Nanobody variants against a Caudoviricetes helix-turn-helix protein

The site on this target, a helix-turn-helix DNA binding domain protein from Caudoviricetes, posed a problem of mixed chemistry. Its mostly helical surface carried aromatic, basic and acidic side chains, so a binder had to cover nonpolar groups while leaving nearby charges with either water or a suitable partner. All structures and binding effects described here were predicted by computation, and none was measured experimentally.

Target sequence: MLNLESQQGRKDPQMNTKTISRRELVKSIAATLEIAQWDAASRVTFCSEELELDGTAYTENEAAEIERCIAADLRAGK

Starting nanobody (VHH) sequence: QLQLVESGGGLVQPGGSLRLSCEASGFTSTIGFMGWYRQAPGKQRELVAFIFKDGEADYADSVKGRFTISRDNAKNTVYLQMNSLRPEDTAIYYCAAADRGRGRIKVYWGKGTPVTVSS

Backbone model:
Amino acid sequence: MLNLESQQGRKDPQMNTKTISRRELVKSIAATLEIAQWDAASRVTFCSEELELDGTAYTENEAAEIERCIAADLRAGK
Amino acid sequence: QLQLVESGGGLVQPGGSLRLSCEASGFTSTIGFMGWYRQAPGKQRELVAFIFKDGEADYADSVKGRFTISRDNAKNTVYLQMNSLRPEDTAIYYCAAADRGRGRIKVYWGKGTPVTVSS
Repeated sequence: MLNLESQQGRKDPQMNTKTISRRELVKSIAATLEIAQWDAASRVTFCSEELELDGTAYTENEAAEIERCIAADLRAGK
Repeated sequence: QLQLVESGGGLVQPGGSLRLSCEASGFTSTIGFMGWYRQAPGKQRELVAFIFKDGEADYADSVKGRFTISRDNAKNTVYLQMNSLRPEDTAIYYCAAADRGRGRIKVYWGKGTPVTVSS
């Protein structure tokens, strides 16, 4: 039971609202990986489709899933 | 194999307009991601615009407000409406499409359509 109060001290509810636009995610990935926006956008497109994350915006958890999918693809030479 | 065929290029005066088209063929489903690049003499090929399957798009800063990309998913066709054209827009314009195929993303290119903006 250690740190229960300290873990709850940030009192942030888990955001389940789609607050990260696809456009913002693409720019972030392109900047982070130092790749062209075309390449980042194509990778977001295919990973979001594979994860069944339709639409133009994501929750923080959904964006993280897409980023993990892209990283896995890159490690696999995809 | 995916094939891309551009059309609509030509000679136009500054301030004029052109509409480019690119039809994709040799596919079994709607292409998820398409766009336009251009290459002027002595310059590197540069991204102009791209568009997602649902119609959301983005643009290079140099063309924002003047160019509009759109698509017709039933025809697997992408368009580039180019307004307020400037001599600096003179280039060969290339259609591009990305397809995942067997797990690797592959980029397909058209042959290009020349656009000349001159007095």

Residues were numbered sequentially along each chain, without an antibody numbering scheme. Each design carried one substitution in the binder and was compared with the parent sequence, meaning the best design up to that point.

With A96W in place, the binder was predicted to bind far worse. In the starting design, this CDR3 alanine lay against target W38. The tryptophan variant had no reliable pose, so its contacts could not be read, but a large indole plausibly did not fit where a methyl group had been. A96 was kept.

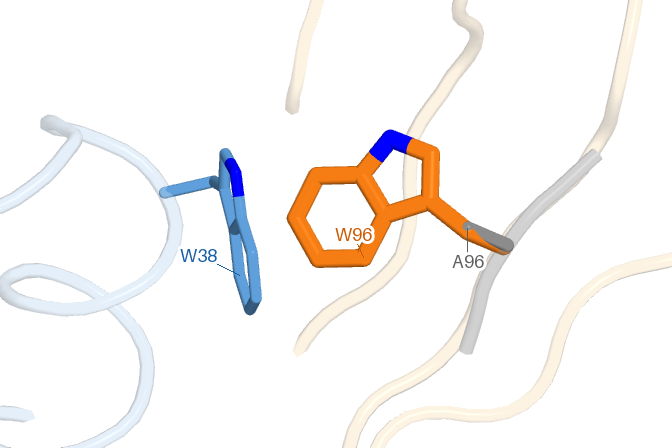
A96W beside target W38, with the old side chain in gray, the new one in orange and the target in blue. These views use one predicted model apiece and draw its polar contacts as dashes; the discussion ignores those that don't recur across predictions.

E56D, in CDR2, impaired predicted binding. The glutamate had rested against target R22 and T56 and formed a salt bridge with R22. Aspartate offered the same charge on a side chain one methylene shorter, which suggested that reach mattered, although the variant could not be placed with confidence. The parent sequence was unchanged.

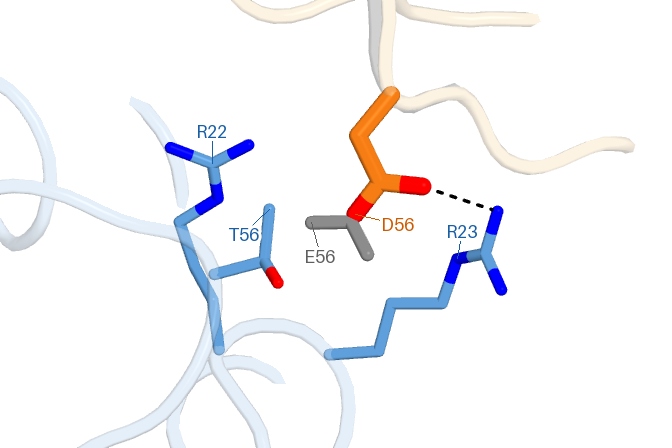
E56D with target R22, R23 and T56.

Engineered into the parent sequence, D54G greatly loosened modelled binding. Binder D54, also in CDR2, had made its own salt bridge with target R22. Glycine removed the carboxylate and allowed the backbone more freedom, and either change could have contributed. No dependable pose emerged, and the aspartate stayed.

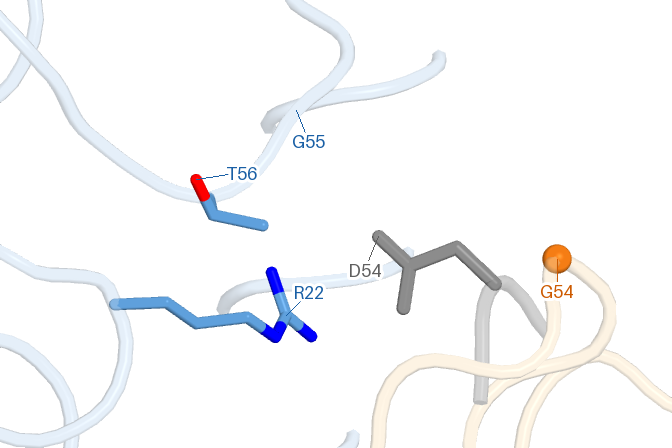
D54G with target R22, G55 and T56.

What D99Q did was boost predicted binding. This CDR3 position only grazed target F46, whether as aspartate or glutamine. Elsewhere, binder E56 gained a salt bridge with target R23, and binder R100 no longer sat near the like charge of target K78. The benefit therefore seemed indirect, perhaps arising from a shift in how the loop settled. This design became the parent sequence.

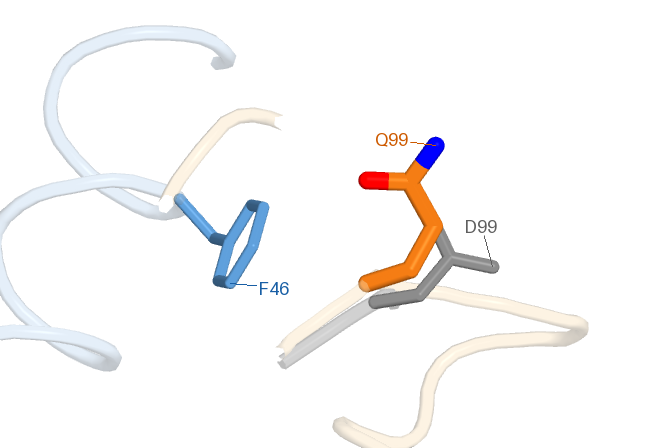
D99Q with target F46.

With F52G in place, the binder was expected to bind far more weakly. The CDR2 phenylalanine had packed against target R22 and A41. An aromatic ring could cover both an arginine side chain and a small nonpolar residue, and glycine presumably left that surface bare. The variant's pose was uncertain, and F52 was retained.

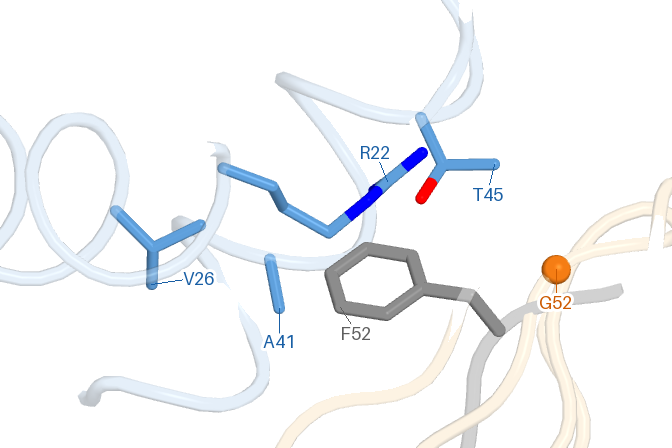
F52G with target R22, V26, A41 and T45.

F50L severely impaired computed binding. In the parent sequence, this CDR2 ring contacted target Q37, W38 and A41. Leucine preserved the hydrophobic character but gave no trustworthy complex, which suggested that the position depended on the size or flat face of phenylalanine. The substitution was dropped.

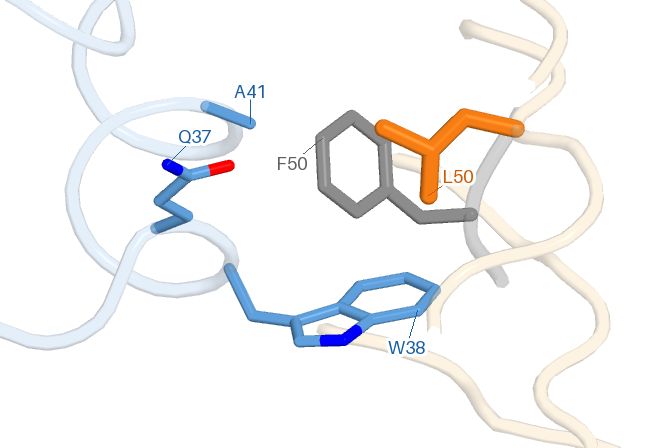
F50L with target Q37, W38 and A41.

Introduced into the parent sequence, R104G tightened predicted binding. The CDR3 arginine had lain against target K78, whereas glycine hardly reached it, and neighboring binder I105 gained contact with target S42. Removing a positive side chain from beside a lysine may have eased repulsion, or glycine may have let the loop fit more comfortably. R104G was carried forward together with D99Q.

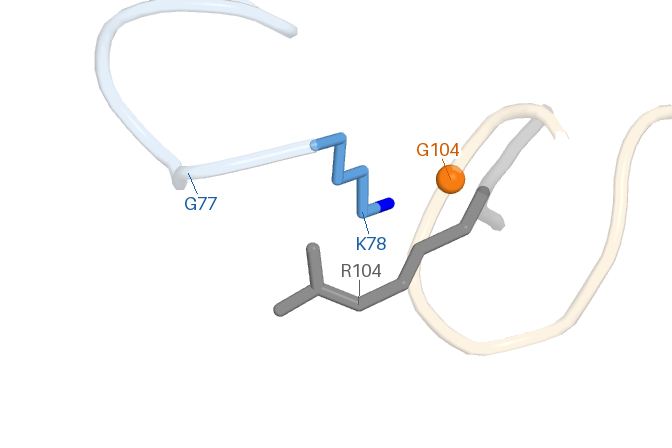
R104G with target G77 and K78.

What E56D did, in this updated parent sequence, was sharply reduce modelled binding. Aspartate kept the salt bridges with target R22 and R23 but lost the packing that glutamate had made against R22, R23 and T56. A new contact between binder V107 and target W38 did not compensate. Charge pairing alone appeared insufficient without the longer side chain lying along the target, and E56 remained.

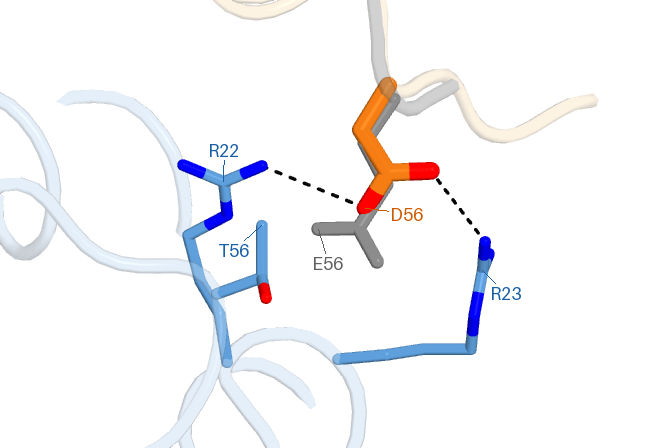
E56D with target R22, R23 and T56.

With F50P in place, the binder was predicted to hold the target far less well. Proline removed the ring that had met target Q37, W38 and A41, and it may also have distorted the backbone. No pose could be assigned with confidence. Loss of the aromatic ring was the simplest explanation covering both leucine and proline, and the phenylalanine was kept.

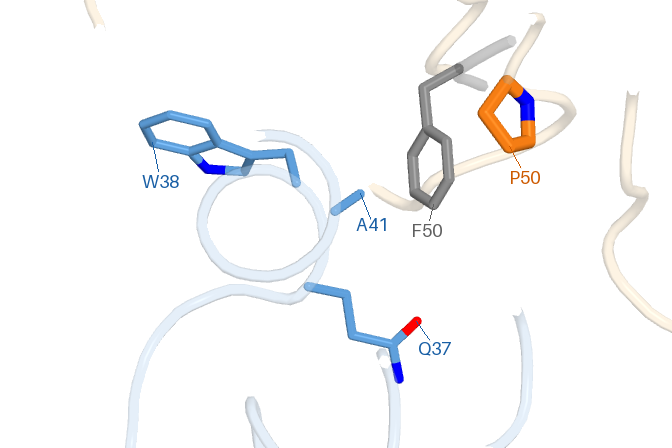
F50P with target Q37, W38 and A41.

V107F, in CDR3, strongly impaired predicted binding. Valine had made only glancing contact with target W38. Phenylalanine might in principle have stacked with that tryptophan, but the variant had no reliable pose, and its bulk may instead have crowded the site. It was not carried forward.

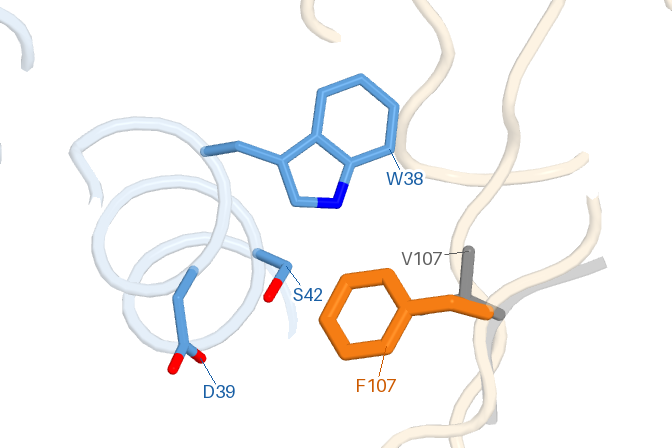
V107F with target W38, D39 and S42.

Built into the parent sequence, Q99N loosened computed binding. Asparagine, like glutamine, only brushed target F46, so the contacts did not explain the difference. Glutamine had now ranked above both of the shorter residues, aspartate and asparagine, hinting that length mattered and neutrality alone was not enough. Q99 stayed.

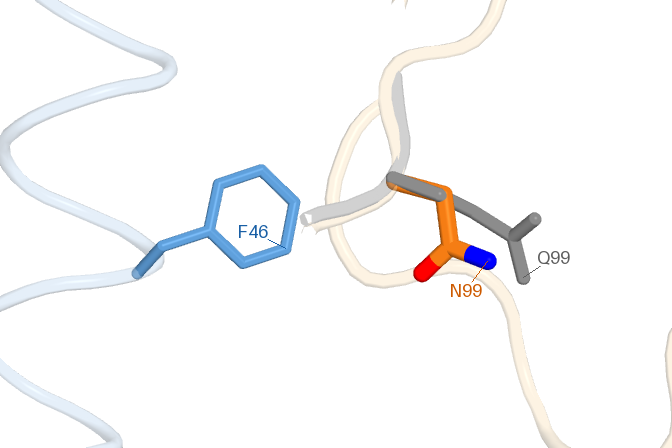
Q99N with target F46.

What F33V did was greatly reduce predicted binding. The CDR1 phenylalanine had spanned target W38, A41, S42 and T45, along one face of a helix. Valine reached only A41. A short, branched side chain apparently could not cover successive helical turns as the ring had, and F33 was retained.

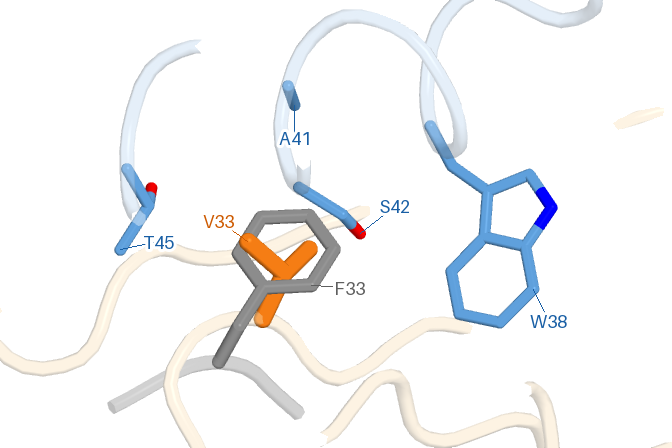
F33V with target W38, A41, S42 and T45.

With D54K in place, the binder was modelled as binding far worse. The substitution put a positive charge where aspartate had paired with target R22. Repulsion was plausible, although there was no dependable pose to show it. Since neutral glycine had also fared very poorly, losing the salt bridge may have been damaging enough. The parent sequence stood.

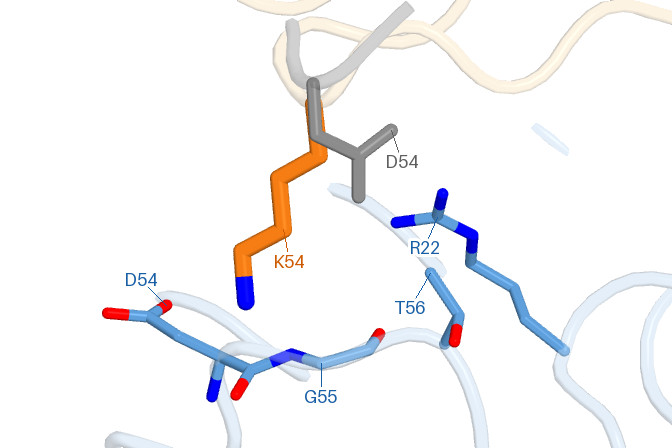
Binder D54K laid onto the parent's pose, with target R22, D54, G55 and T56.

A98V heavily impaired expected binding. This CDR3 alanine had sat against target F46, and the valine variant could not be positioned reliably. As at binder position 96, enlarging an alanine next to a target aromatic ring was costly, suggesting that there was little spare room. A98 was kept.

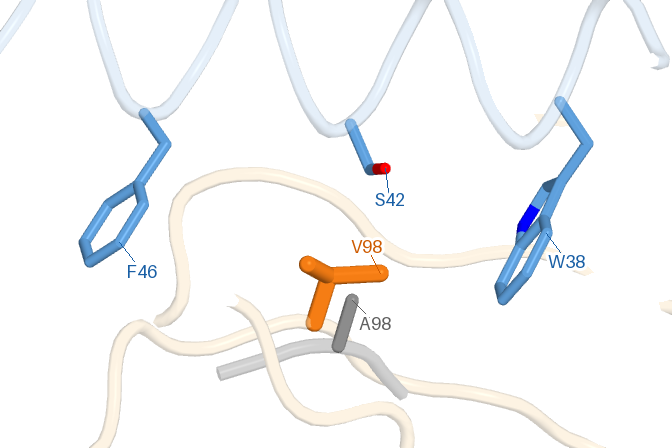
A98V with target W38, S42 and F46.

Engineered into the parent sequence, V107D greatly tightened predicted binding. Where valine had scarcely touched target W38, aspartate packed against it and formed a hydrogen bond, presumably with the indole NH. Neither valine nor phenylalanine had offered a side-chain acceptor, which could explain the ranking at this position.

The interface also shifted elsewhere. Binder D58 exchanged its salt bridge with target R23 for one with K27 and gained packing against R23, while binder framework residue K64 came near the like charge of K27. Binder F50 lost contact with target Q37, as did binder A98 with target F46. The gain thus belonged to V107D, though not necessarily to its hydrogen bond alone. This design became the parent sequence.

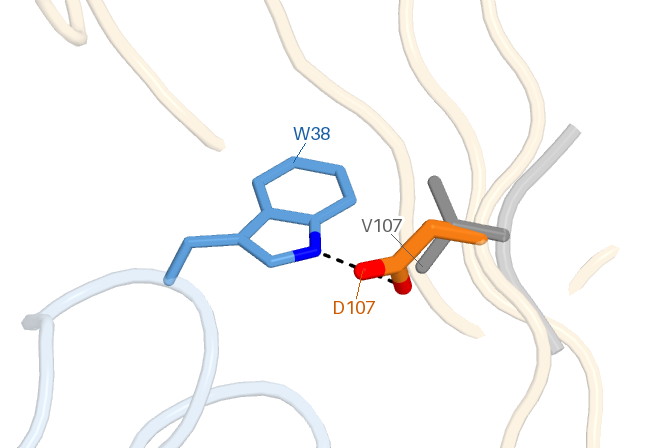
V107D with target W38.

What R102H did was leave predicted binding about as it was. Neither arginine nor histidine made a persistent target contact from this CDR3 position, which probably explained the tolerance. The parent sequence kept R102.

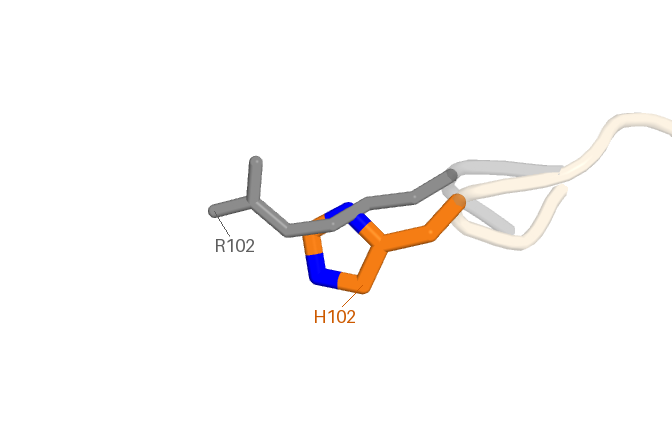
R102H, with no target residue close enough to be drawn.

With A57E in place, the binder was expected to bind about as well as before. This CDR2 residue hydrogen bonded to target R23 through its backbone, and glutamate preserved that bond. The added carboxylate formed no salt bridge, so the side chain seemed to contribute little. A57E was not carried forward.

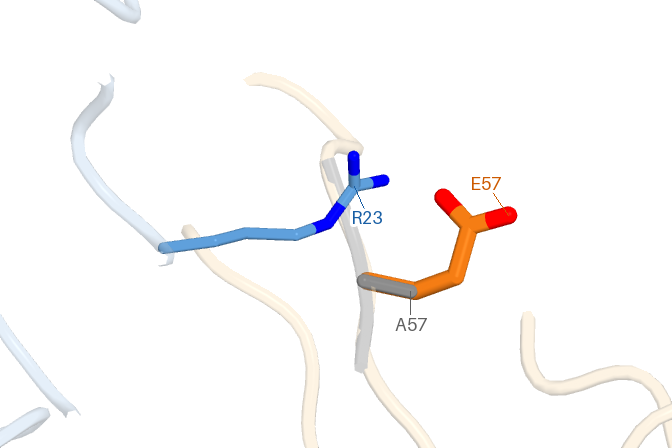
A57E with target R23.

The best design overall combined D99Q, R104G and V107D. Its predicted binding ranked far above that of the starting design, and its interface was modelled with confidence.

Final sequence: QLQLVESGGGLVQPGGSLRLSCEASGFTSTIGFMGWYRQAPGKQRELVAFIFKDGEADYADSVKGRFTISRDNAKNTVYLQMNSLRPEDTAIYYCAAAQRGRGGIKDYWGKGTPVTVSS

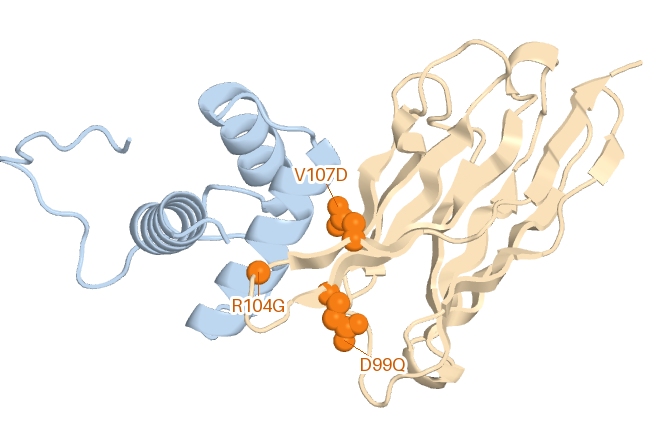
The whole final complex, with the target in pale blue, the binder in pale orange and the side chains that differ from the start as orange spheres.

Taken together, the predictions favored a binder that surrounded target W38 and covered the helix face beside it. Phenylalanines at binder positions 33, 50 and 52 supplied broad contact there, with framework Y37 and L47 also against W38, although these framework positions were never varied. Small alanines suited positions 96 and 98, both touching W38 in the final design, and aspartate at 107 gave the tryptophan a hydrogen bond partner.

Around that center, the predictions favored complementary charges with enough reach: binder D54 against target R22, and the longer E56 along R22 and R23. Binder D58 paired with target K27, K53 with target E49, and R100 with target E50 and D73, while I105 covered target R43 and F46, but no substitution tested these residues. In CDR3, glutamine was preferred at 99 and glycine at 104, where arginine had met target K78. The changes to avoid, by these predictions, were replacing the interface phenylalanines with smaller residues, adding bulk at 96, 98 or 107, shortening E56, and removing or reversing the charge at binder position 54.